# Interface mutations in a minibinder against MsrB

The target was the peptide methionine sulfoxide reductase MsrB from Teredinibacter turnerae.

Target sequence: MSDHNLKDDDYWRSKLTDEEFRICREKGTEMPFSGKYVDTTEAGTYLCRCCNTPLFKSLAKFDAGCGWPSFFEPLEKGVITEEMDTSLGMVRTEIMCEACGCHLGHVFTDGPQPTGLRYCVNSASIQFEEEKNQS

Starting binder sequence: SEGGEVSKAQRKEFFRLMSLAIKKQMEVAAAEGKPKTEAEVREDISDEMMVMEPDYKEFMALLRRLIQ

In silico complex, binder last:
Amino acid sequence: MSDHNLKDDDYWRSKLTDEEFRICREKGTEMPFSGKYVDTTEAGTYLCRCCNTPLFKSLAKFDAGCGWPSFFEPLEKGVITEEMDTSLGMVRTEIMCEACGCHLGHVFTDGPQPTGLRYCVNSASIQFEEEKNQS
Amino acid sequence: SEGGEVSKAQRKEFFRLMSLAIKKQMEVAAAEGKPKTEAEVREDISDEMMVMEPDYKEFMALLRRLIQ
Repeated sequence: MSDHNLKDDDYWRSKLTDEEFRICREKGTEMPFSGKYVDTTEAGTYLCRCCNTPLFKSLAKFDAGCGWPSFFEPLEKGVITEEMDTSLGMVRTEIMCEACGCHLGHVFTDGPQPTGLRYCVNSASIQFEEEKNQS
Repeated sequence: SEGGEVSKAQRKEFFRLMSLAIKKQMEVAAAEGKPKTEAEVREDISDEMMVMEPDYKEFMALLRRLIQ
């Protein structure tokens, strides 16, 4: 964990909305179709909402039809950590920002080529930075 | 403008059934002696949808079952 994980809940509550805190820091799940990035198609980079680490490129984004932003791979190796999650009586793989521990969502093996993976991410856990030179 | 896998009309119906399912499940929880807030029930349903087949029809089928 990086220096960002030395910050406490009071810090994150002051930076994040209540909903962002519930999702990013308390591992909540936003309601399907409610997030601002479900339908985003613009070119750019998705940053961790908490620490601004680049996590996904728009080129990896695909429409899974599930009501959350979905990506078939991270921006680069090591930016996302995975952890087994058995909290709902089934085995899921939680994904988190490696730098600060922000909860992102879950990864599944039902995704498209080239990876076969579907990173299913809460919009509240990311912030889109549109590519400057798009015209 | 009618692009995408799930239309604006489909999303409106989803949100309508979601509201009904939340209300029903709050009633069920209270009747079982374990009352839950709207936010807790919304999160429970959203969590289940995150791990199920990512398909609008499957989400709607779940909601219809939860309303009954």

None of these binders was made or assayed, and all structures and effects on binding are predictions.

1. The first trial changed E to P at position 2, in the binder's N-terminal loop, and F to Q at position 59, in helix 3. The variant came out ahead of the starting design in the prediction and became the running best. Position 2 had no lasting contact in either form. F59 had rested against target F33 and C66, whereas Q59 formed a hydrogen bond to the C66 backbone, and binder E43 gained contact with target T29. An amide may suit that backbone better than an aromatic ring, although neither mutation was tested alone.

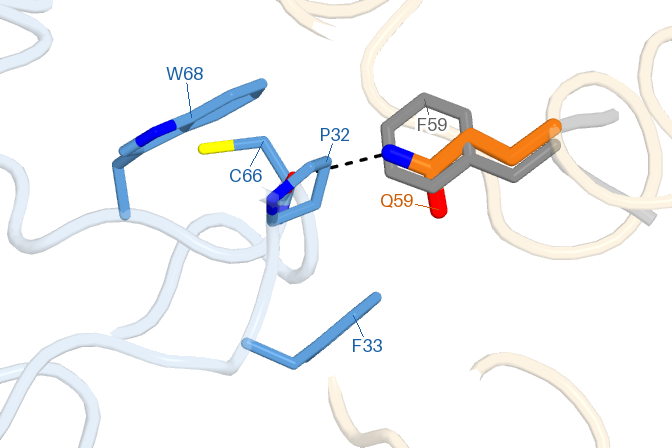
F to Q at position 59, with the old side chain in gray, the new one in orange, and target P32, F33, C66 and W68 in blue. Dashes in these pictures mark polar contacts in a single prediction; only those that persist from model to model count as bonds in the text.

2. Three mutations came next: G to Y at position 4 in the N-terminal loop, R to N at position 11 in helix 1, and P to Y at position 54 in the loop after helix 2. By the model, this binder was far less likely to bind, and it was discarded. Binder R11 had lain against target F33 and formed a salt bridge with D39, while binder P54 had met target C66 and R118. The variant could not be placed reliably on the target, so no new contacts were available to explain the loss.

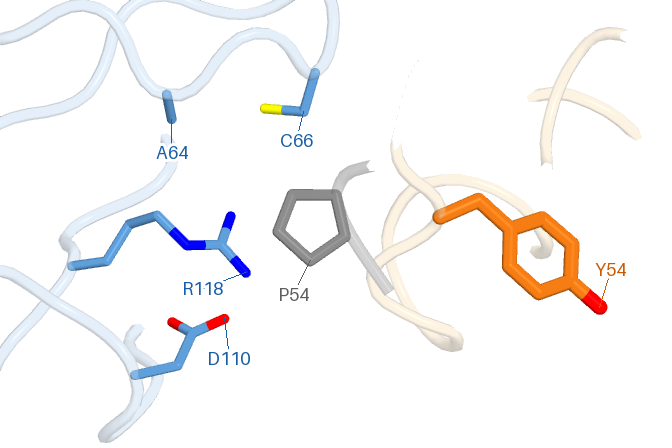
P to Y at position 54, with target A64, C66, D110 and R118.

3. This trial combined E to P at loop position 5 with two mutations in helix 2, E to D at position 43 and D to R at position 47. The result was more likely to bind, by the model, and all three were carried forward. Proline removed a negative charge that had sat close to target D63. Binder D43 preserved the salt bridge to target R22 and the hydrogen bond to the T29 backbone, while binder R47 leaned on T29 where the aspartate had hydrogen-bonded. Relief of charge repulsion is a plausible cause of the gain, but it was not isolated.

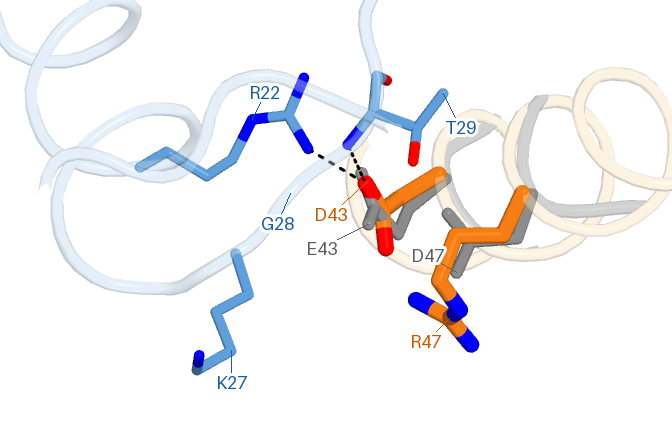
E to D at position 43 and D to R at position 47, with target R22, K27, G28 and T29.

4. Changing F to L at position 14 in helix 1 and D to Q at position 43 left the prediction about level, and the running best stood. The smaller L14 still reached target F33 but no longer P32. Binder Q43 replaced the salt bridge to target R22 with a hydrogen bond and kept its bond to the T29 backbone. A neutral polar side chain thus appeared able to stand in for the acid.

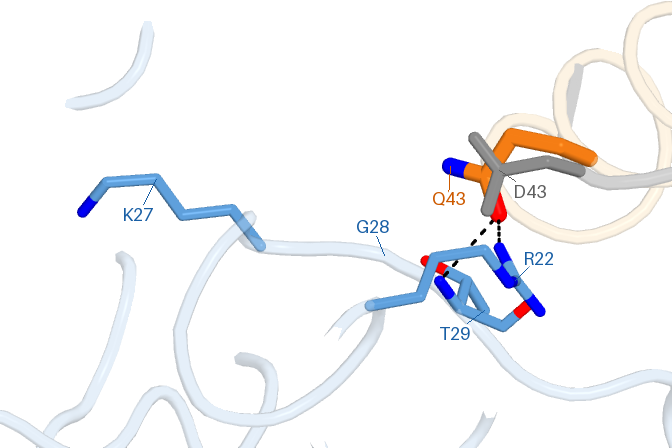
D to Q at position 43, beside target R22, K27, G28 and T29.

5. The mutations were P to W at position 2, S to H at position 46 in helix 2, and Y to H at position 56 in helix 3. This variant fell far behind in the prediction and was dropped. Binder S46 had sat against target T29, while P2 and Y56 had only grazed target A64 and G65, respectively. Histidine may have been too bulky for the space serine occupied, but the model gave no dependable arrangement of the complex, and any of the three could have been responsible.

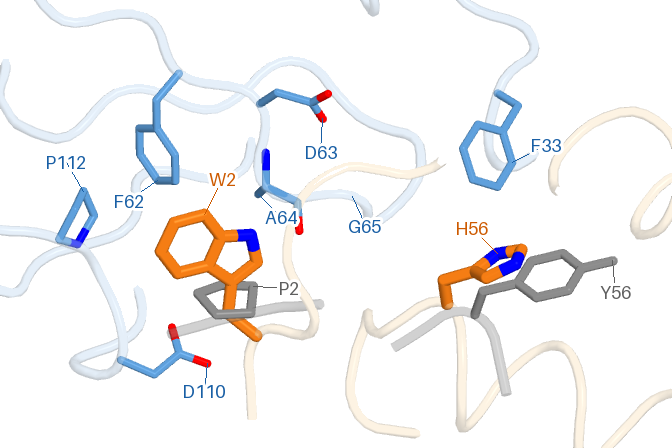
P to W at position 2 and Y to H at position 56, with target F33, F62, D63, A64, G65, D110 and P112.

6. A single mutation, D to N at position 55 in the loop before helix 3, made the binder neither more nor less likely to bind, by the model, and was not kept. D55 had no stable partner, and N55 merely brushed target G65. The charge at this peripheral position seemed to matter little, and a new backbone hydrogen bond between binder G3 and target A64 brought no evident benefit.

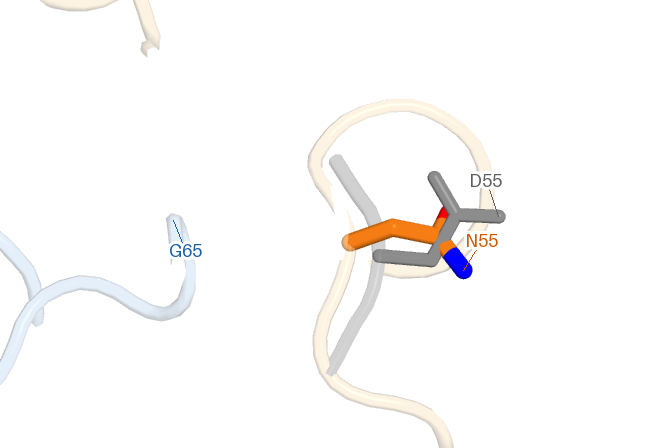
D to N at position 55, near target G65.

7. With M to I at position 50, in helix 2, the design came out behind in the prediction, so methionine stayed. M50 had fitted among target T29, W68, G105 and C120. Isoleucine lost G105 while retaining the others, and nearby contacts from binder V51 to target R92 and from binder P54 to target R118 also lapsed. Both residues are hydrophobic, which points to shape: the long, flexible methionine probably reached further into this site than a side chain branched close to its backbone.

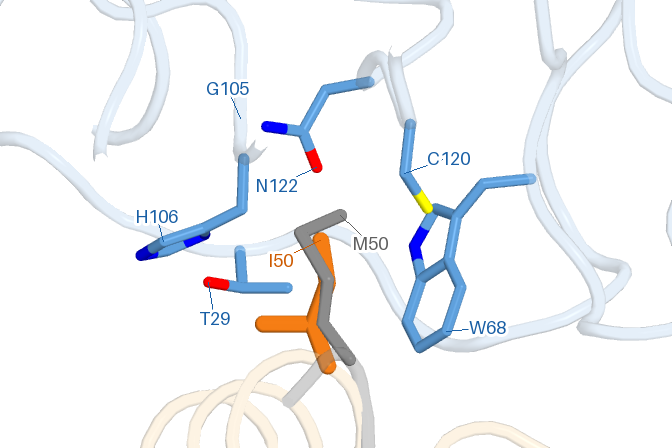
M to I at position 50, among target T29, W68, G105, H106, C120 and N122.

8. P to I at position 2 was paired with V to Q at position 51, in helix 2. The prediction put the variant roughly even with the running best, and neither mutation was adopted. Binder I2 met target F62, A64 and D110, where proline had only skimmed A64. Binder Q51 stayed against target R92 and bonded to it through its own backbone, but lost target H106. The added contacts either contributed little or were offset by that loss.

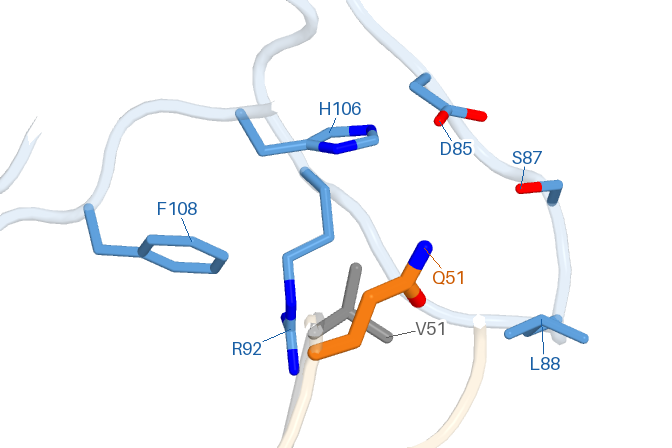
V to Q at position 51, with target D85, S87, L88, R92, H106 and F108.

9. R to F at position 11 and P to Y at position 54 together made the binder far less likely to bind, by the model, and were rejected. Binder F11 maintained contact with target F33 but could not form the salt bridge to D39. Binder Y54 lost target R118 and scarcely reached C66. Trial 2 had also removed R11 and introduced Y54, with a similarly large setback. The missing salt bridge, the bulky tyrosine or both could explain the two results.

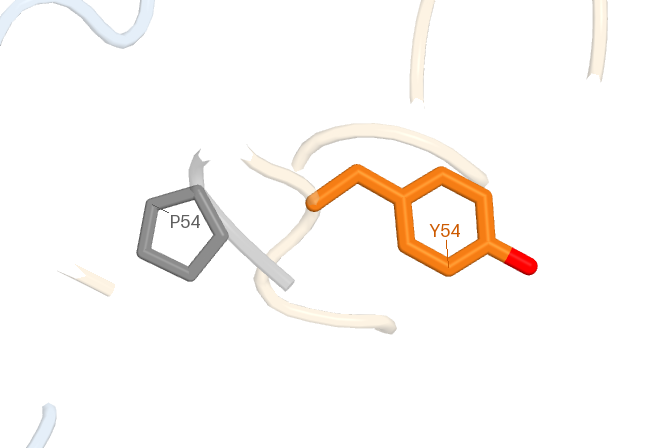
P to Y at position 54, with the old binder superimposed on the new pose and no target residue near enough to be drawn.

10. After V to D at position 51, the design was about as likely to bind as before, by the model, and valine was retained. Binder D51 formed a salt bridge with target R92 but gave up H106, and binder M50 lost target G105. Pairing charges requires both to shed some water, which may explain why an attractive-looking salt bridge yielded no net advantage.

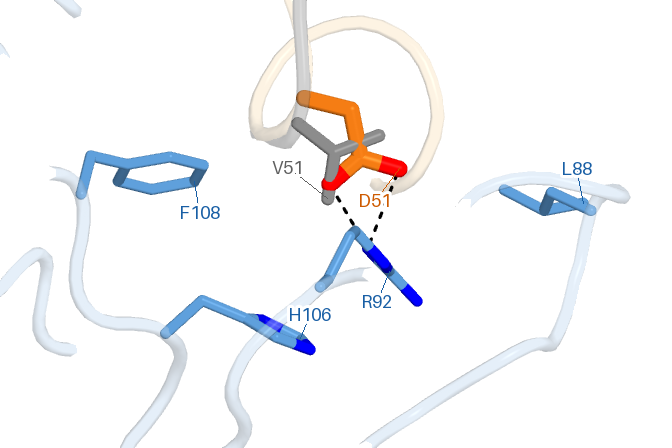
V to D at position 51, with target L88, R92, H106 and F108.

11. The mutation R to V at position 47 came out neither ahead nor behind in the prediction and was not carried forward. Valine lay against target T29 as arginine had. Neither the length nor the positive charge of R47 therefore seemed necessary. If this position contributed in trial 3, removal of the aspartate may have mattered more than the arrival of arginine.

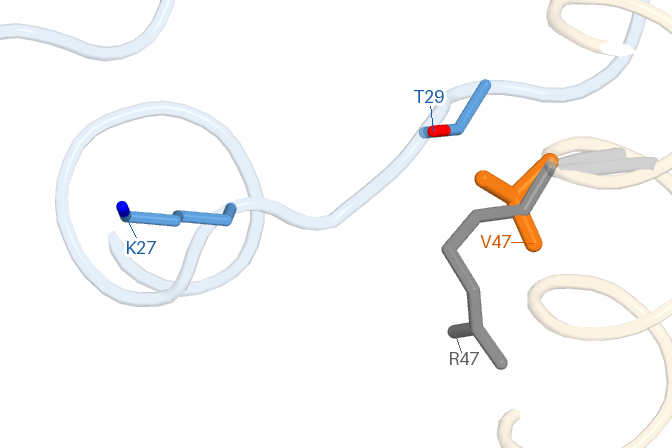
R to V at position 47, beside target K27 and T29.

12. Changing P to L at position 54 put the design slightly ahead in the prediction, and it became the running best. Proline had contacted target C66 and R118, whereas leucine only grazed C66. Elsewhere, binder D43 gained target G28, and binder E48 and V51 both gained target L88. The small benefit may have been indirect, with a less constrained loop letting helix 2 settle. Loss of proline alone was thus unlikely to explain trials 2 and 9.

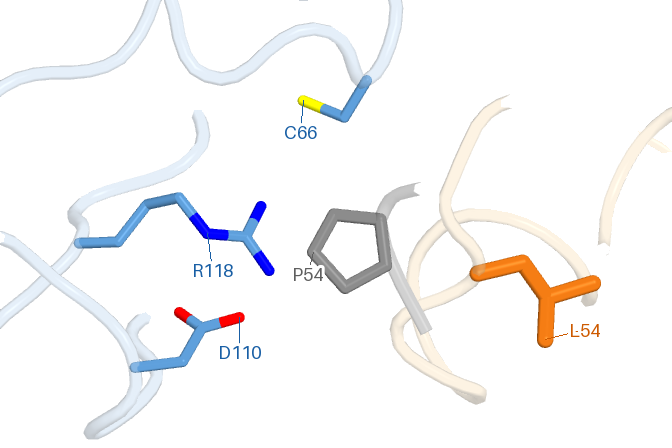
P to L at position 54, with target C66, D110 and R118.

13. This trial introduced P to V at position 2 and V to N at position 6, both in the N-terminal loop, with M to I at position 18 in helix 1. The model judged the variant less likely to bind, and it was set aside. Binder V2 made only a glancing contact, N6 kept target F33 but lost G65, and binder I18 still met target M31. Helix 2 also lost contacts, including that of M49 with target P32. A polar residue beside F33 or a branched one beside M31 may have fitted poorly, but these effects were not separated.

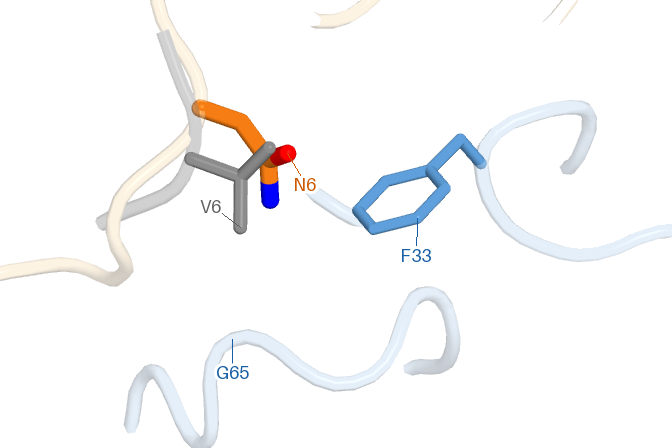
V to N at position 6, next to target F33 and G65.

14. D to Y at position 43 was combined with E to I at position 53, in the loop after helix 2. The pair came out about level in the prediction, leaving the running best unchanged. Binder Y43 lost the salt bridge to target R22 and the bond to the T29 backbone, but spread across target E19, R22, I23 and T29, hydrogen-bonding to E19. Binder I53 gave up salt bridges with target R92 and R118, kept F108, and removed a negative charge near target D110. Gains and losses may have cancelled.

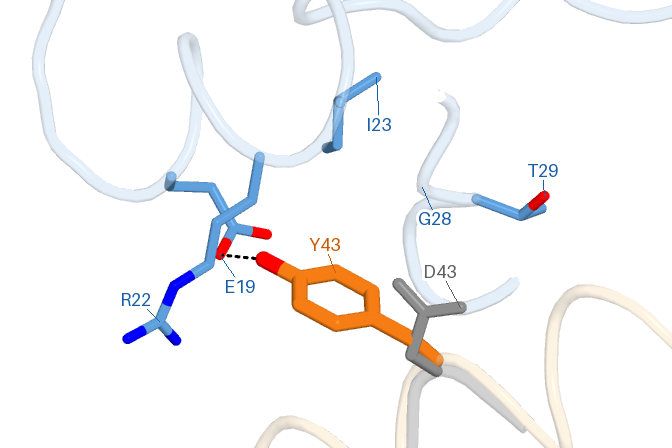
D to Y at position 43, with target E19, R22, I23, G28 and T29.

15. On its own, E to V at position 53 left the binder about equally likely to bind, by the model, and glutamate stayed. Like isoleucine, valine preserved contact with target F108 without the salt bridges to R92 and R118. The attraction of binder E53 to those arginines was perhaps offset by repulsion from target D110, so that a hydrophobic residue served equally well.

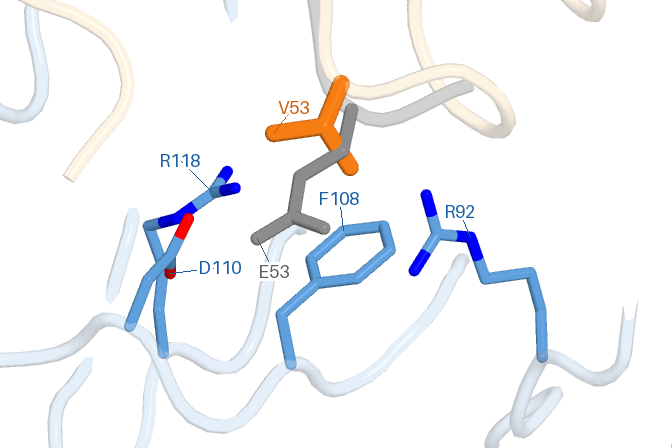
E to V at position 53, among target R92, F108, D110 and R118.

16. S to K at position 1, the binder's N terminus, and R to Y at position 47 produced no clear change in the prediction, and neither was kept. Serine had no consistent partner, whereas K1 lay against target D110 and made a backbone hydrogen bond with it. Binder Y47 replaced arginine's by now faint contacts with hydrogen bonds to target D85 and S87 and contact with L88. The richer contacts did not explain the level outcome.

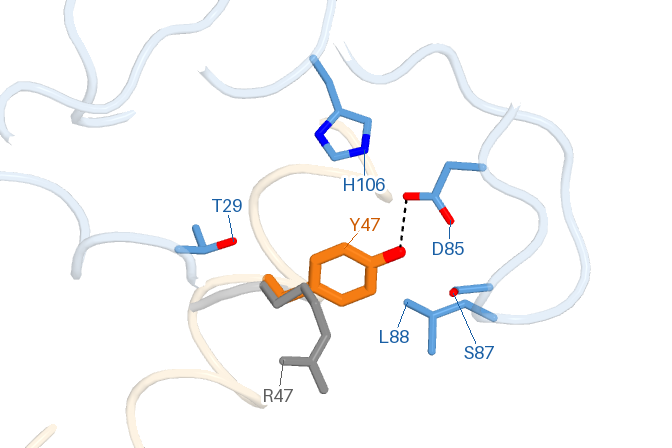
R to Y at position 47, with target T29, D85, S87, L88 and H106.

17. The mutations S to A at position 46, V to L at position 51 and A to R at position 61 in helix 3 came out on a par with the running best in the prediction and were not adopted. Binder A46 sat against target T29 as serine had, suggesting that the hydroxyl was dispensable. Binder L51 retained its interactions with target R92 and exchanged L88 for H106. Position 61 did not engage the target in either form.

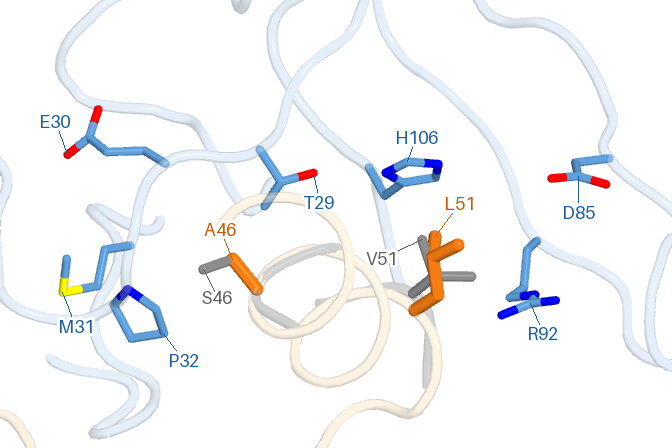
V to L at position 51 and S to A at position 46, with target T29, E30, M31, P32, D85, R92 and H106.

18. With S to N at position 1, the binder was no more or less likely to bind, by the model, and serine remained. N1 gained a hydrogen bond to the backbone of target D63. Chain ends are often mobile, and the cost of holding this one still may have consumed whatever the bond offered.

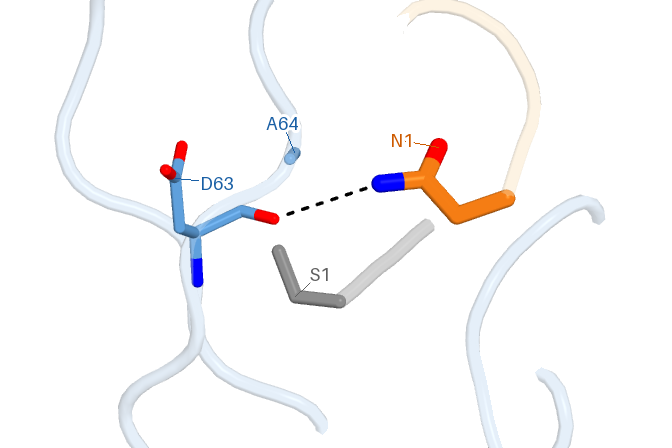
S to N at position 1, with the old binder superimposed on the new pose beside target D63 and A64.

19. S to N at position 1 was tried again, with V to I at position 6 and D to Q at position 43. The prediction was essentially a tie, and the running best stood. Binder N1 now bonded backbone to backbone with target D110, and Q43 again hydrogen-bonded to target R22 and T29. Binder I6 kept target F33 and lost G65, as asparagine had in trial 13, so losing G65 was probably not enough to explain that earlier setback.

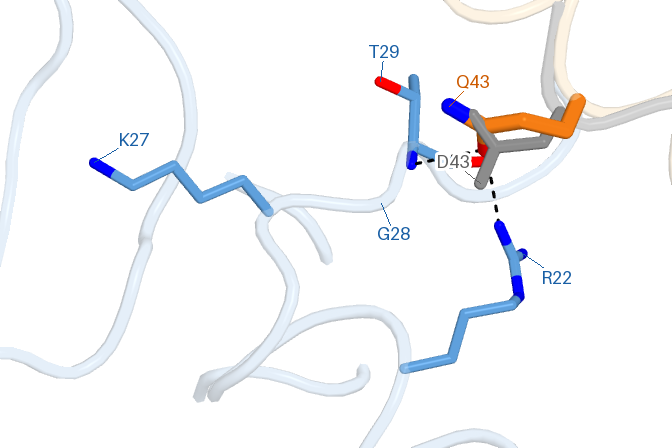
D to Q at position 43, with target R22, K27, G28 and T29.

The best design overall was that of trial 12, which came out far ahead of the start in the prediction. It carried E to P at positions 2 and 5, E to D at position 43, D to R at position 47, P to L at position 54 and F to Q at position 59, and its interface was modelled with confidence.

Final binder sequence: SPGGPVSKAQRKEFFRLMSLAIKKQMEVAAAEGKPKTEAEVRDDISREMMVMELDYKEQMALLRRLIQ

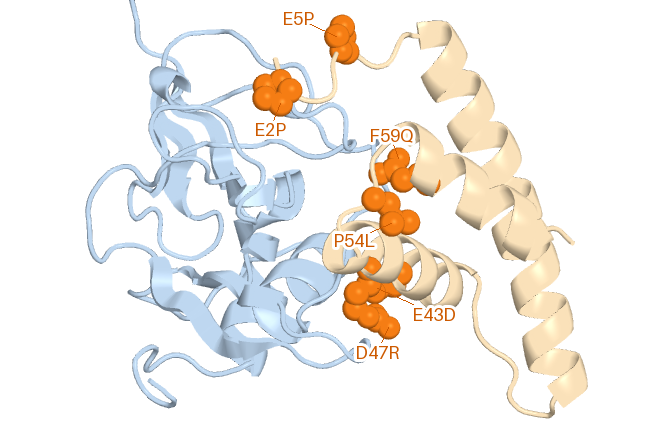
The whole final complex, with the target in pale blue, the binder in pale orange and the side chains that differ from the start as orange spheres.

Taken together, the predictions favored a binder that covered target M31, P32 and F33 with hydrophobic or aromatic side chains, here V6, F14, F15, M18, M49 and Y56, with binder R11 alongside pairing with target D39. At binder position 50, facing target W68, G105 and C120, they preferred flexible methionine to branched isoleucine. A small serine or alanine suited position 46 against target T29. Position 43 accepted several residues capable of hydrogen bonding near target R22, and glutamine at position 59 supplied a bond to the target's C66 backbone. Leucine was slightly preferred to proline at position 54, while positions 1, 47, 51 and 53 tolerated varied chemistry.

The predictions disfavored combinations that replaced R11 while placing tyrosine at position 54, that joined W2 with H46 and H56, or that joined V2 with N6 and I18, although no single mutation could be blamed within them. They also hinted that acidic residues were better kept away from target D63. Extra hydrogen bonds and salt bridges at the tolerant positions did not by themselves make a design more likely to bind in the model.